Researcher: The target is transcription elongation factor 1 homolog, from a eukaryote.
Target sequence: MGKRKSSRKPQGSKKREPLETQFTCLFCNHPKAVTCKIDTTARIGYLKCKVCGQEWSHDTDALSEPIDVYSLWIDACEEVNKEN
Starting binder, the first reference: SDSEFLDYLEDKAESLADAIEDMEAAGLASEDNPEYQELKIQYYGTLDLIETYEKILDRRAEKAAAANG

Backbone model:
């Protein structure tokens, strides 16, 4: 958190990648407008845009991360474009 | 295809950059101008999406290599 988690060893000496959970909305193009979340018990990932209100969900697996939900959303949007 | 979507995003970023430049040349680039601010927001959002999509492609390539028989 903001306080050093281990005063005996610096937290910064071990690289920590923050899990990316916010992304640009594919419809309104606002950065960090879409939040992706995964319900690991239900094995479903979902997202919602706080700017334009887009919502989307898809089944996930045990190894899925928020960026994978976002990736599936991109693929689904491309599929719709191809079929039209 | 992966390259088509990336090309689309890069073309969109270029179009947004051109629109921003046009507003700047016309003297409309005020921090109080909501149209100018919206163009800038969408431009940076598009750049962020390009960066995110490149990460997605790298992640997909890594997964494919790990699963390759």
């Amino acid at each position: 958190m903001g306080k050093r988690k281990s005063s005996r060893k610096p937290q910064g000496s071990k690289k920590r990648e923050p899990l990316e959970t916010q992304f640009t909305c594919l419809f309104c193009n606002h950065p960090k407008a879409v939040t992706c979340k995964i319900d690991t018990t239900a094995r479903i990932g979902y997202l919602k845009c706080k700017v334009c209100g887009q919502e989307w969900s898809h089944d996930t697996d045990a190894l899925s991360e928020p960026i994978d939900v976002y990736s599936l959303w991109i693929d689904a949007c491309e599929e719709v474009n191809k079929e039209n | 295809s992966d390259s088509e979507f990336l090309d689309y995003l890069e073309d969109k970023a270029e179009s947004l950059a051109d629109a921003i430049e046009d507003m700047e040349a016309a003297g409309l680039a005020s921090e109080d101008n909501p149209e100018y601010q919206e163009l800038k927001i969408q431009y940076y959002g598009t750049l962020d999406l390009i960066e995110t999509y490149e990460k997605i492609l790298d992640r997909r390539a890594e997964k494919a290599a790990a699963a390759n028989g």
No laboratory measurements are involved; the structures and the effects on binding are all computational predictions. The first mutant is Glu38Asp + Lys55Glu + Ile56Phe + Arg59Val, all on the binder's helix 2. In the reference, Glu38 hydrogen-bonds to target His30, Lys55 pairs with Glu20, Ile56 lies against Ile67, Tyr70 and Ser71, and Arg59 pairs with Glu65 and Asp68 while covering Ile67. Is this a gain or a loss for binding?

Modeller: Seemingly a loss, and a large one by prediction, so the reference stays. Asp38 still reaches His30, but Glu55 and Val59 hold nothing on the target, and Phe56 shifts to Ser71 and Ile74. The likely reason is charge: two positive side chains that faced acidic target residues are gone. With four mutations together, none can be blamed alone.

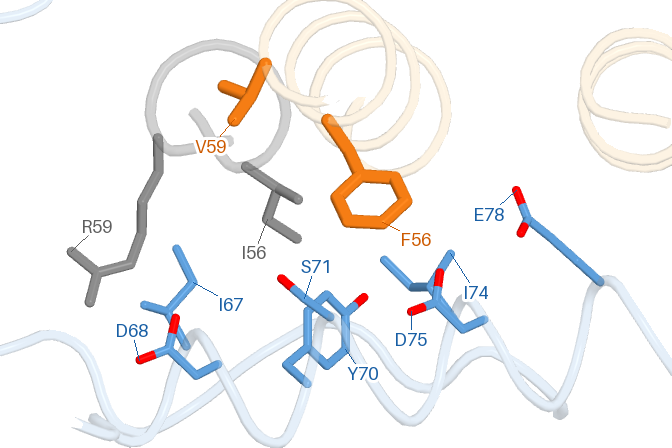
Close-up of Ile56Phe and Arg59Val near target residues Ile67, Asp68, Tyr70 and Ser71, with the old side chains gray, the new ones orange and the target's residues blue. These views use one predicted model apiece and draw its polar contacts as dashes; the discussion ignores those that don't recur across predictions.

Researcher: How does Glu38Asp + Arg59Glu compare with the reference? Glu38 bonds to His30, and Arg59 has its salt bridges to Glu65 and Asp68.

Modeller: It probably underperforms the reference, which is kept. Glu59 now sits near Glu65 and Asp68 with the same negative charge, so repulsion probably replaces attraction. Asp38, one carbon shorter than glutamate, loses His30 here, and Ile56 loses Tyr70. The shares of the two mutations can't be separated.

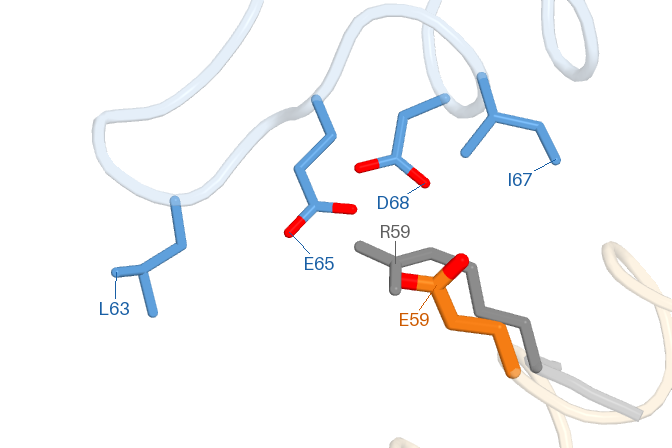
Close-up of Arg59Glu with target residues Leu63, Glu65, Ile67 and Asp68.

Researcher: Next, Asp48Thr + Leu49Trp, mid-helix 2. Asp48 hydrogen-bonds to target Thr24, and Leu49 nestles against Thr24, Leu26 and Tyr70. Is predicted binding higher or lower?

Modeller: Lower, by a wide margin, and the reference stands. The model can't settle on how this mutant sits against the target, so there are no new contacts to read. Tryptophan is far bulkier than leucine and may not fit here, though the loss of Asp48's charge could also contribute.

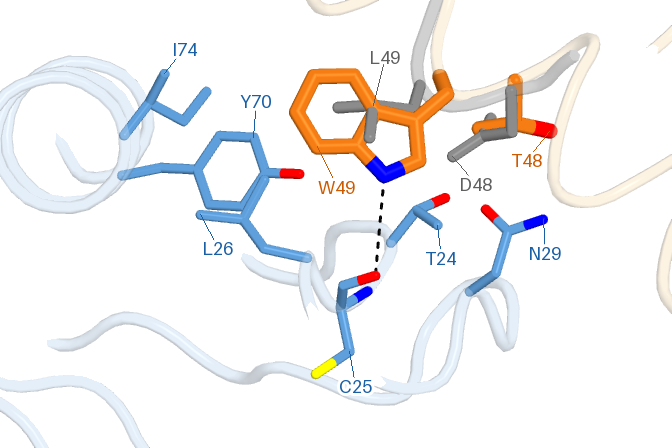
Close-up of Leu49Trp and Asp48Thr with target residues Thr24, Leu26, Asn29 and Tyr70.

Researcher: Phe5Leu + Tyr53Phe touches both helices. Phe5, on helix 1, rests on Ile74 and Glu78; Tyr53, on helix 2, rests on Ile74. Gain or loss?

Modeller: Seemingly a loss in the predictions, so neither mutation is kept. Phe53 keeps the contact with Ile74, but Leu5 only grazes Ile74 and Glu78. Leucine is smaller than phenylalanine and lacks its aromatic ring, which probably weakens this patch. The binder's Asp2 also drifts near Asp75, an unfavorable pairing of negative charges.

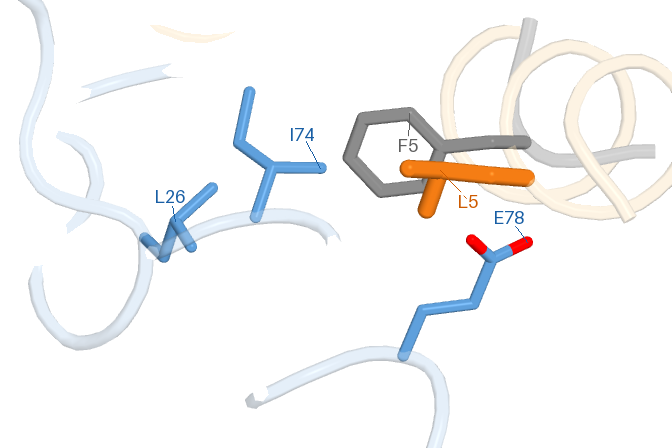
Close-up of Phe5Leu with target residues Leu26, Ile74 and Glu78.

Researcher: How does Ser1Pro + Ile56Leu fare against the reference? Ser1, in the loop at the start of the chain, just brushes Glu78 and Lys82. Ile56 covers Ile67, Tyr70 and Ser71.

Modeller: It probably underperforms the reference, which remains in place. Leu56 touches the same three residues as isoleucine did, while Pro1 touches nothing and Arg59 loses its salt bridge to Glu65. That lost charge pair may matter, but the contacts explain the result only in part.

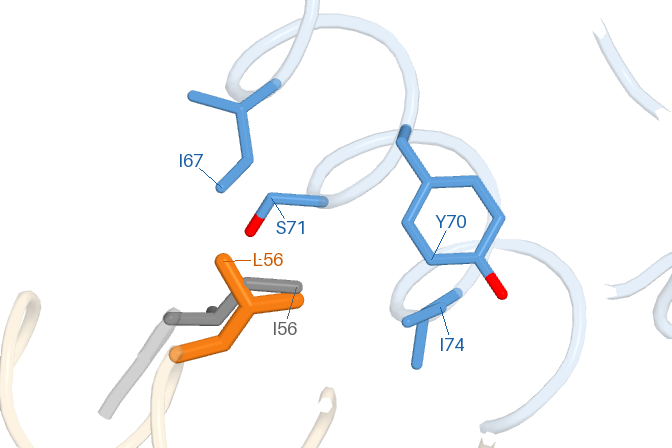
Close-up of Ile56Leu with target residues Ile67, Tyr70, Ser71 and Ile74.

Researcher: Asp7Arg + Leu16Phe changes two helix 1 positions that have no lasting contact with the target. Higher or lower?

Modeller: Higher, by prediction. Both mutations are carried forward into a new reference. Arg7 still touches nothing on the target. Phe16 comes just within reach of Asn29, and the binder's unchanged Gln42 gains a hydrogen bond to that same residue. The larger aromatic side chain may help at Asn29, but the contacts don't show how much either mutation adds.

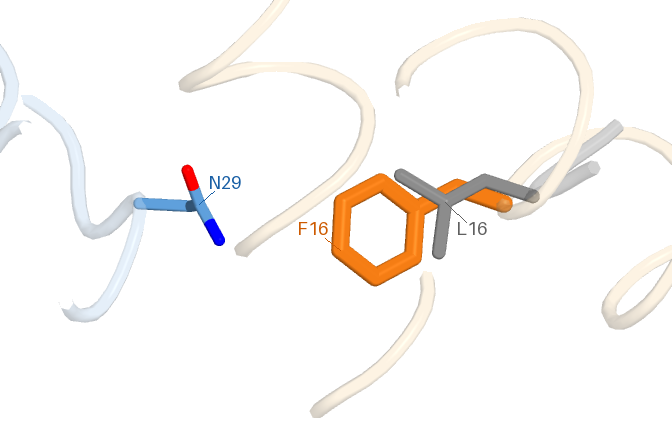
Close-up of Leu16Phe with target residue Asn29.

Researcher: On that reference, take Lys12Trp + Thr52Leu + Tyr53Phe + Leu57Asp. Lys12, on helix 1, hydrogen-bonds to Asn29. On helix 2, Thr52 touches Phe23 and Tyr70, Tyr53 touches Ile74, and Leu57 touches no target residue. Gain or loss?

Modeller: Seemingly a large loss, as modelled, and the reference is unchanged. Trp12 lies against Asn29, and Leu52 and Phe53 keep the old contacts. Asp48 loses its bond to Thr24, and Gln42 moves from Asn29 to the backbone of Cys28. Since the direct contacts mostly survive, they don't account for the size of the drop. Putting a charge in place of oily Leu57 may disturb the binder itself.

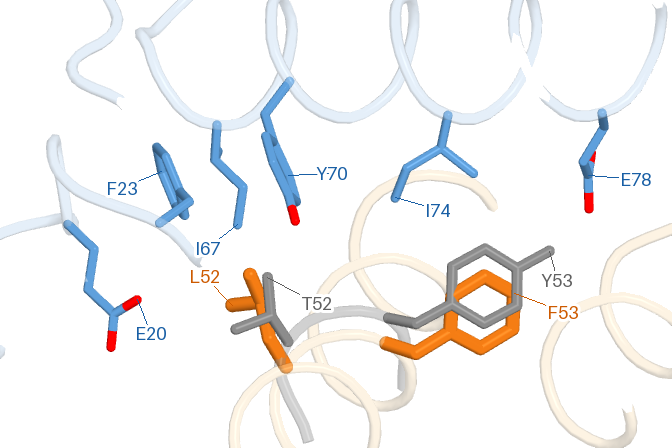
Close-up of Thr52Leu and Tyr53Phe with target residues Phe23, Ile67, Tyr70 and Ile74.

Researcher: How does Phe16Trp + Glu38Pro affect the binder? Phe16 skims Asn29, and Glu38 bonds to His30.

Modeller: It probably underperforms the reference by a lot, so the reference holds. Trp16 and Pro38 both end up without target contacts, and Lys12 loses Asn29. Asp48 does gain a salt bridge to Lys32, and the backbone of Gln42 bonds to Asn29, but neither appears to compensate. Proline has no charge to offer His30 and is generally a poor fit within a helix, a likely part of the problem.

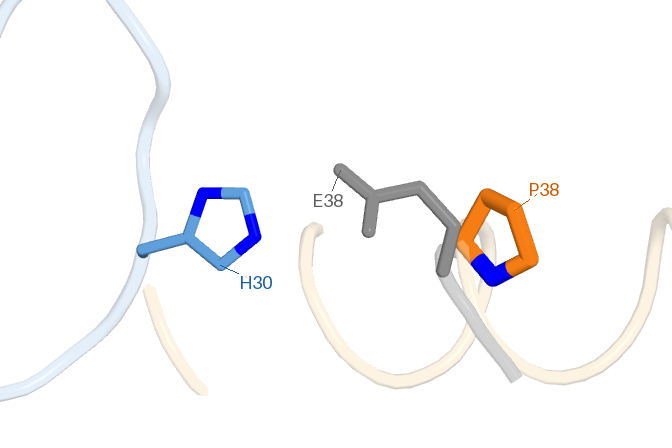
Close-up of Glu38Pro with target residue His30.

Researcher: Now Lys12Leu + Ala17Leu + Thr46Ile + Asp48Glu. Lys12 bonds to Asn29, Ala17 touches nothing on the target, Thr46 grazes Thr24 and Asn29, and Asp48 bonds to Thr24. Higher or lower?

Modeller: Higher, according to the model, and all four mutations join the reference. Glu48 gives up Thr24 for a salt bridge to Lys32, and Ile46 settles against Asn29. Leu12 now only skims Asn29, Leu17 stays clear of the target, and Ile56 loses Tyr70. The new pairing of opposite charges at Lys32 is a plausible source of the gain, though nothing isolates it.

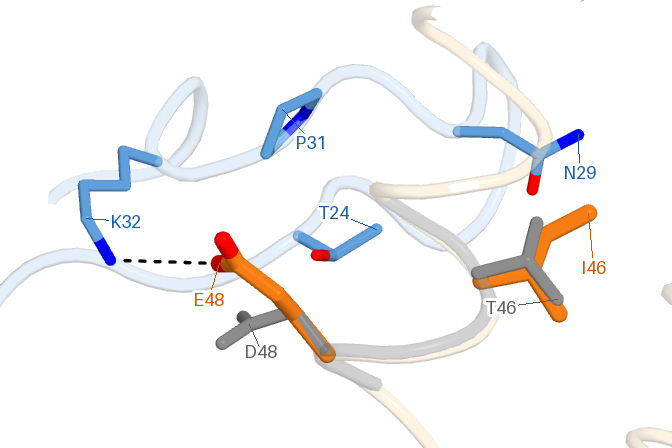
Close-up of Asp48Glu and Thr46Ile with target residues Thr24, Asn29, Pro31 and Lys32.

Researcher: Ile46Asp + Thr52Trp, both on helix 2: gain or loss? Ile46 lies against Asn29, and Thr52 against Phe23 and Tyr70.

Modeller: Seemingly a loss, and computed to be a large one; the reference stays. Asp46 merely grazes Thr24 and Asn29. Trp52 spreads over Glu20, Phe23 and Ile67 but leaves Tyr70, and Lys55 loses its salt bridge to Glu20. Tryptophan's bulk probably disrupts its surroundings, so new contacts here come at the cost of old ones.

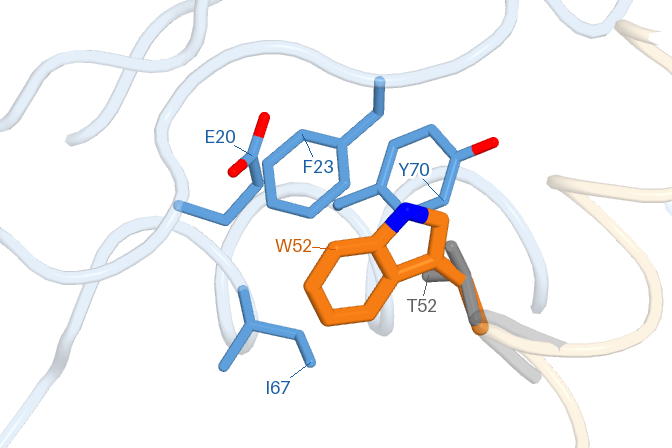
Close-up of Thr52Trp with target residues Glu20, Phe23, Ile67 and Tyr70.

Researcher: How does Asp2Ser + Glu21Arg compare? Both positions are on helix 1, and neither has a lasting target contact.

Modeller: It probably outperforms the reference, and both mutations are carried forward. Ser2 comes marginally close to Glu78, while Arg21 touches nothing. Removing a negative charge from the neighborhood of acidic Glu78 may help, but such sparse contacts leave most of the gain unexplained.

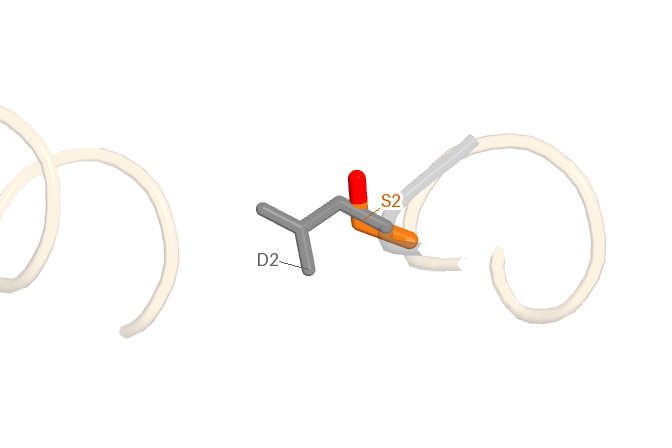
Close-up of Asp2Ser, where no target residue is close enough to be drawn.

Researcher: Phe16Val + Gly45His comes next. Phe16 skims Asn29, and Gly45, on helix 2, hydrogen-bonds to Thr24 through its backbone. Higher or lower?

Modeller: Much lower, by prediction, and the reference is retained. The modelled placement of the binder is too uncertain to read contacts from. Histidine adds a sizeable side chain where glycine has none, so crowding beside Thr24 is a reasonable suspicion, with Phe16Val as a possible contributor.

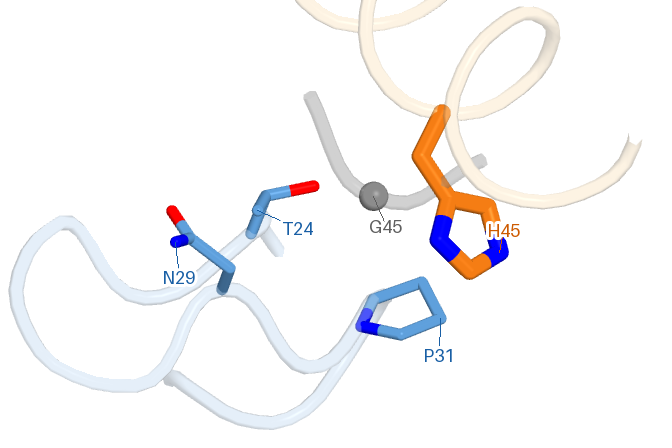
Close-up of Gly45His with target residues Thr24, Asn29 and Pro31.

Researcher: Ile46Ala + Leu49Tyr + Lys55Phe + Ile56Val alters four helix 2 contacts: Ile46 with Asn29, Leu49 with Thr24, Leu26 and Tyr70, Lys55 with Glu20, and Ile56 with Ile67 and Ser71. Gain or loss?

Modeller: Seemingly a heavy loss in the computed ranking, so nothing changes in the reference. Ala46 hardly reaches Asn29, Tyr49 trades Tyr70 for Ile74, and Phe55 lies on Ile67 instead of pairing with Glu20. Val56 keeps both of its contacts. The missing positive charge at position 55 is one likely cause among several.

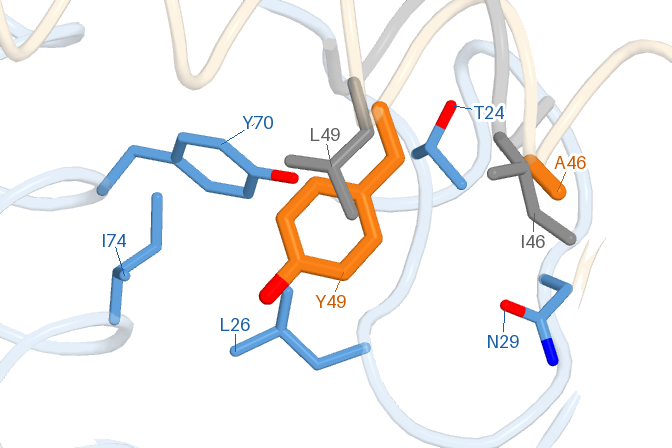
Close-up of Leu49Tyr and Ile46Ala with target residues Thr24, Leu26, Asn29 and Tyr70.

Researcher: What about Phe16His + Arg60Ile? Phe16 skims Asn29. Arg60, on helix 2, hydrogen-bonds to Ser71 and forms a salt bridge with Asp75.

Modeller: It probably matches the reference, which is kept. His16 still skims Asn29, but Ile60 holds nothing, and Gln42 loses its hydrogen bond to Asn29. On contacts alone a drop would be expected, and they don't explain why none is predicted. Arg60's polar contacts may simply contribute little.

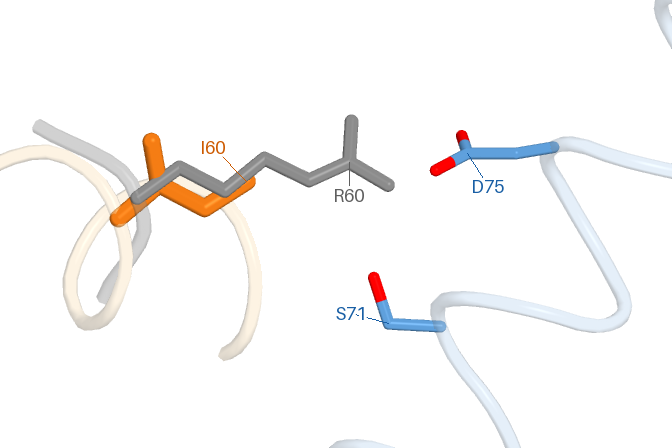
Close-up of Arg60Ile with target residues Ser71 and Asp75.

Researcher: Phe5Gln + Ile41Tyr + Gln42Asp + Leu49Trp: higher or lower? Phe5 covers Ile74 and Glu78, Ile41 covers His30, Gln42 bonds to and rests on Asn29, and Leu49 sits among Thr24, Leu26 and Tyr70.

Modeller: Far lower, by prediction, and the reference stays. Once more the binder has no reliable modelled position, so its contacts can't be described. Tryptophan's size at position 49 is again a suspect, but three other contact residues change too.

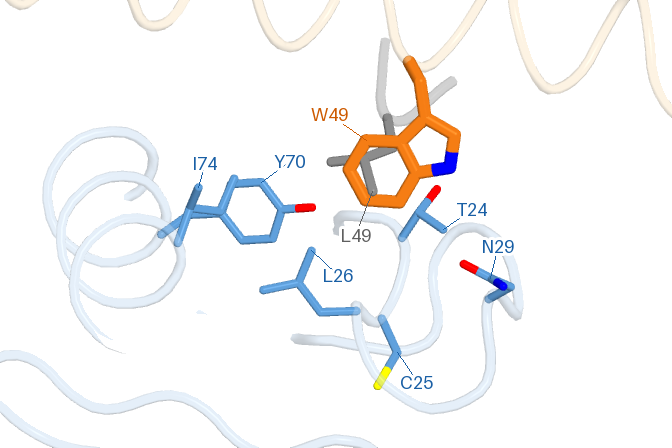
Close-up of Leu49Trp with target residues Thr24, Leu26, Asn29 and Tyr70.

Researcher: Then Asp32Gln + Leu49Gly. Asp32 lies in a loop away from the target, and Leu49 has the contacts just described. Gain or loss?

Modeller: Seemingly neither; the model calls it a wash, and the reference is unchanged. Gly49 only skims Thr24, and Gln32 touches nothing. Ile56 regains Tyr70, which may offset part of what the missing leucine side chain gave.

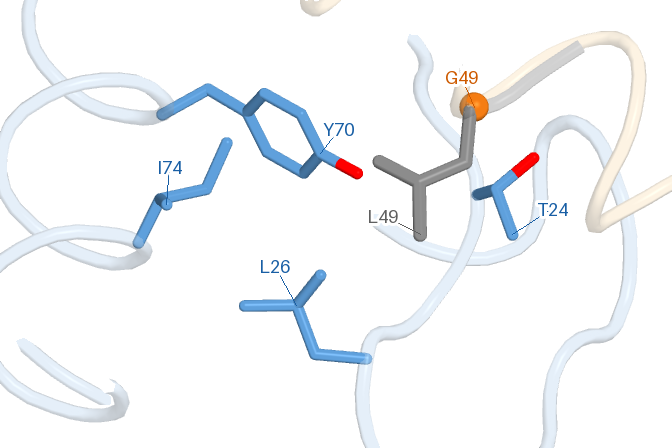
Close-up of Leu49Gly with target residues Thr24, Leu26, Tyr70 and Ile74.

Researcher: How does Glu4Lys + Leu12His + Gly45Val + Tyr53Asn compare? Glu4 and Leu12, on helix 1, skim Lys82 and Asn29. Gly45 bonds to Thr24 through its backbone, and Tyr53 lies on Ile74.

Modeller: It probably underperforms the reference by a wide margin, so the reference holds. No dependable arrangement of the complex emerges. Valine, like histidine earlier, adds bulk at Gly45, which may be the obstacle, but Tyr53Asn also removes an aromatic ring from Ile74.

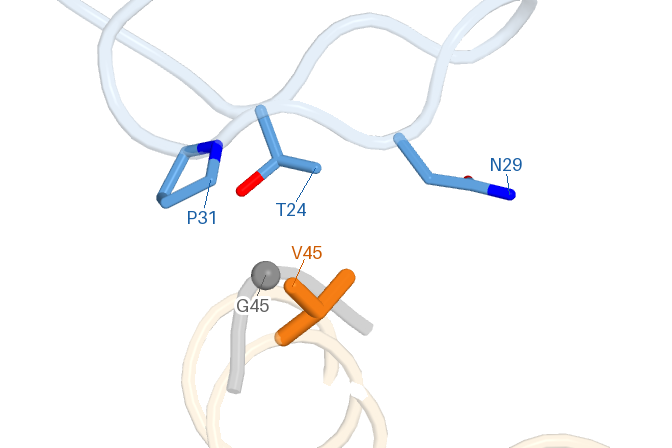
Close-up of Gly45Val with target residues Thr24, Asn29 and Pro31.

Researcher: Arg60Leu + Lys63Glu, near the end of helix 2: higher or lower? Arg60 contacts Ser71 and Asp75, and Lys63 forms a salt bridge with Asp68.

Modeller: Neither; essentially the same by prediction, and the reference stays. Leu60 touches nothing, and Glu63 places a negative charge near negative Asp68. That should be unfavorable, so the contacts don't explain the tie. Perhaps these charges count for little at this end of the interface.

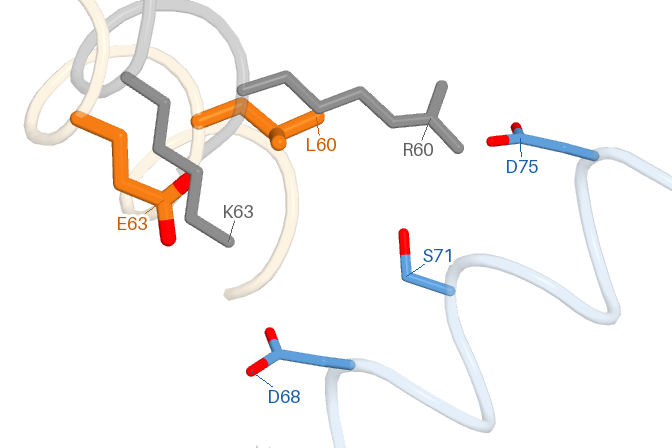
Close-up of Arg60Leu and Lys63Glu with target residues Asp68, Ser71 and Asp75.

Researcher: And Gln42Tyr + Glu48Ser? Gln42 bonds to and rests on Asn29, and Glu48 forms the salt bridge to Lys32. Gain or loss?

Modeller: Seemingly a loss, predicted to be large, so the reference stands. Tyr42 moves onto His30, whose bond with Glu38 disappears. Ser48 only skims Thr24, though Thr52 gains a hydrogen bond to Glu20. Serine has no charge to pair with Lys32, a likely part of the loss.

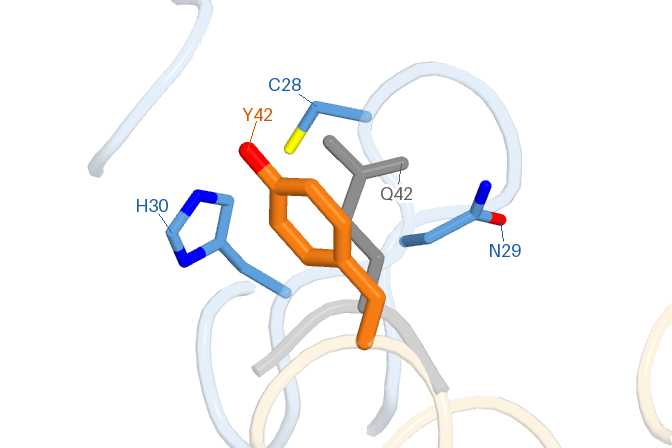
Close-up of Gln42Tyr with target residues Cys28, Asn29 and His30.

Researcher: Which design ends up best, and what does it teach about this target?

Modeller: The best is the current reference, carrying Asp2Ser + Asp7Arg + Lys12Leu + Leu16Phe + Ala17Leu + Glu21Arg + Thr46Ile + Asp48Glu. It is predicted to be far better than the starting design.
Final binder: SSSEFLRYLEDLAESFLDAIRDMEAAGLASEDNPEYQELKIQYYGILELIETYEKILDRRAEKAAAANG

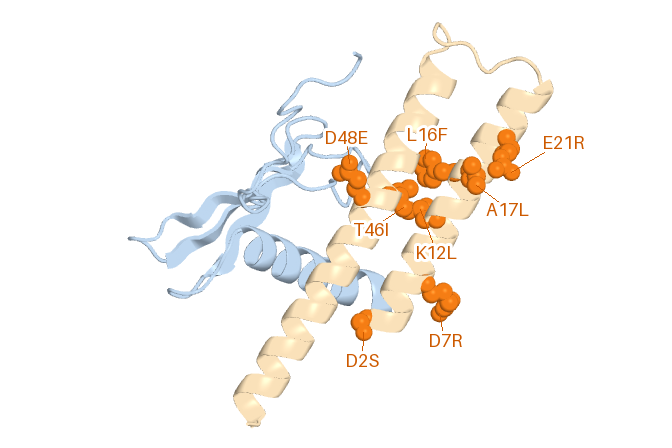
The whole final complex, with the target pale blue, the binder pale orange and the side chains that differ from the start shown as orange spheres.

Researcher: So what does this target want from a binder?

Modeller: The predictions favor a helix 2 that matches the target's chemistry along its length. Around Asn29, His30 and Lys32, they favor Glu38 and Gln42 as polar partners, oily Ile46 against Asn29, and a negative Glu48 facing Lys32. Gly45 is best left without a side chain, since both larger replacements came with an unreliable pose, though always alongside other mutations.

In the middle, Thr52 and Ile56 suit the surface formed by Phe23, Ile67 and Ser71, and tryptophan at position 52 is best avoided. The same goes for tryptophan at 49, yet glycine there is tolerated, so leucine's contacts look less critical than they appear. On helix 1, aromatic Phe5 suits Ile74 and Glu78 better than the alternatives tried.

Acidic Glu20, Glu65 and Asp68 call for positive side chains at Lys55 and Arg59, and a negative one at 59 is a poor choice. Not every charge pair matters equally, however: Arg60 and Lys63 can change with little predicted cost. Most of these mutations were tested in groups, so these are leanings to test one at a time, not settled rules.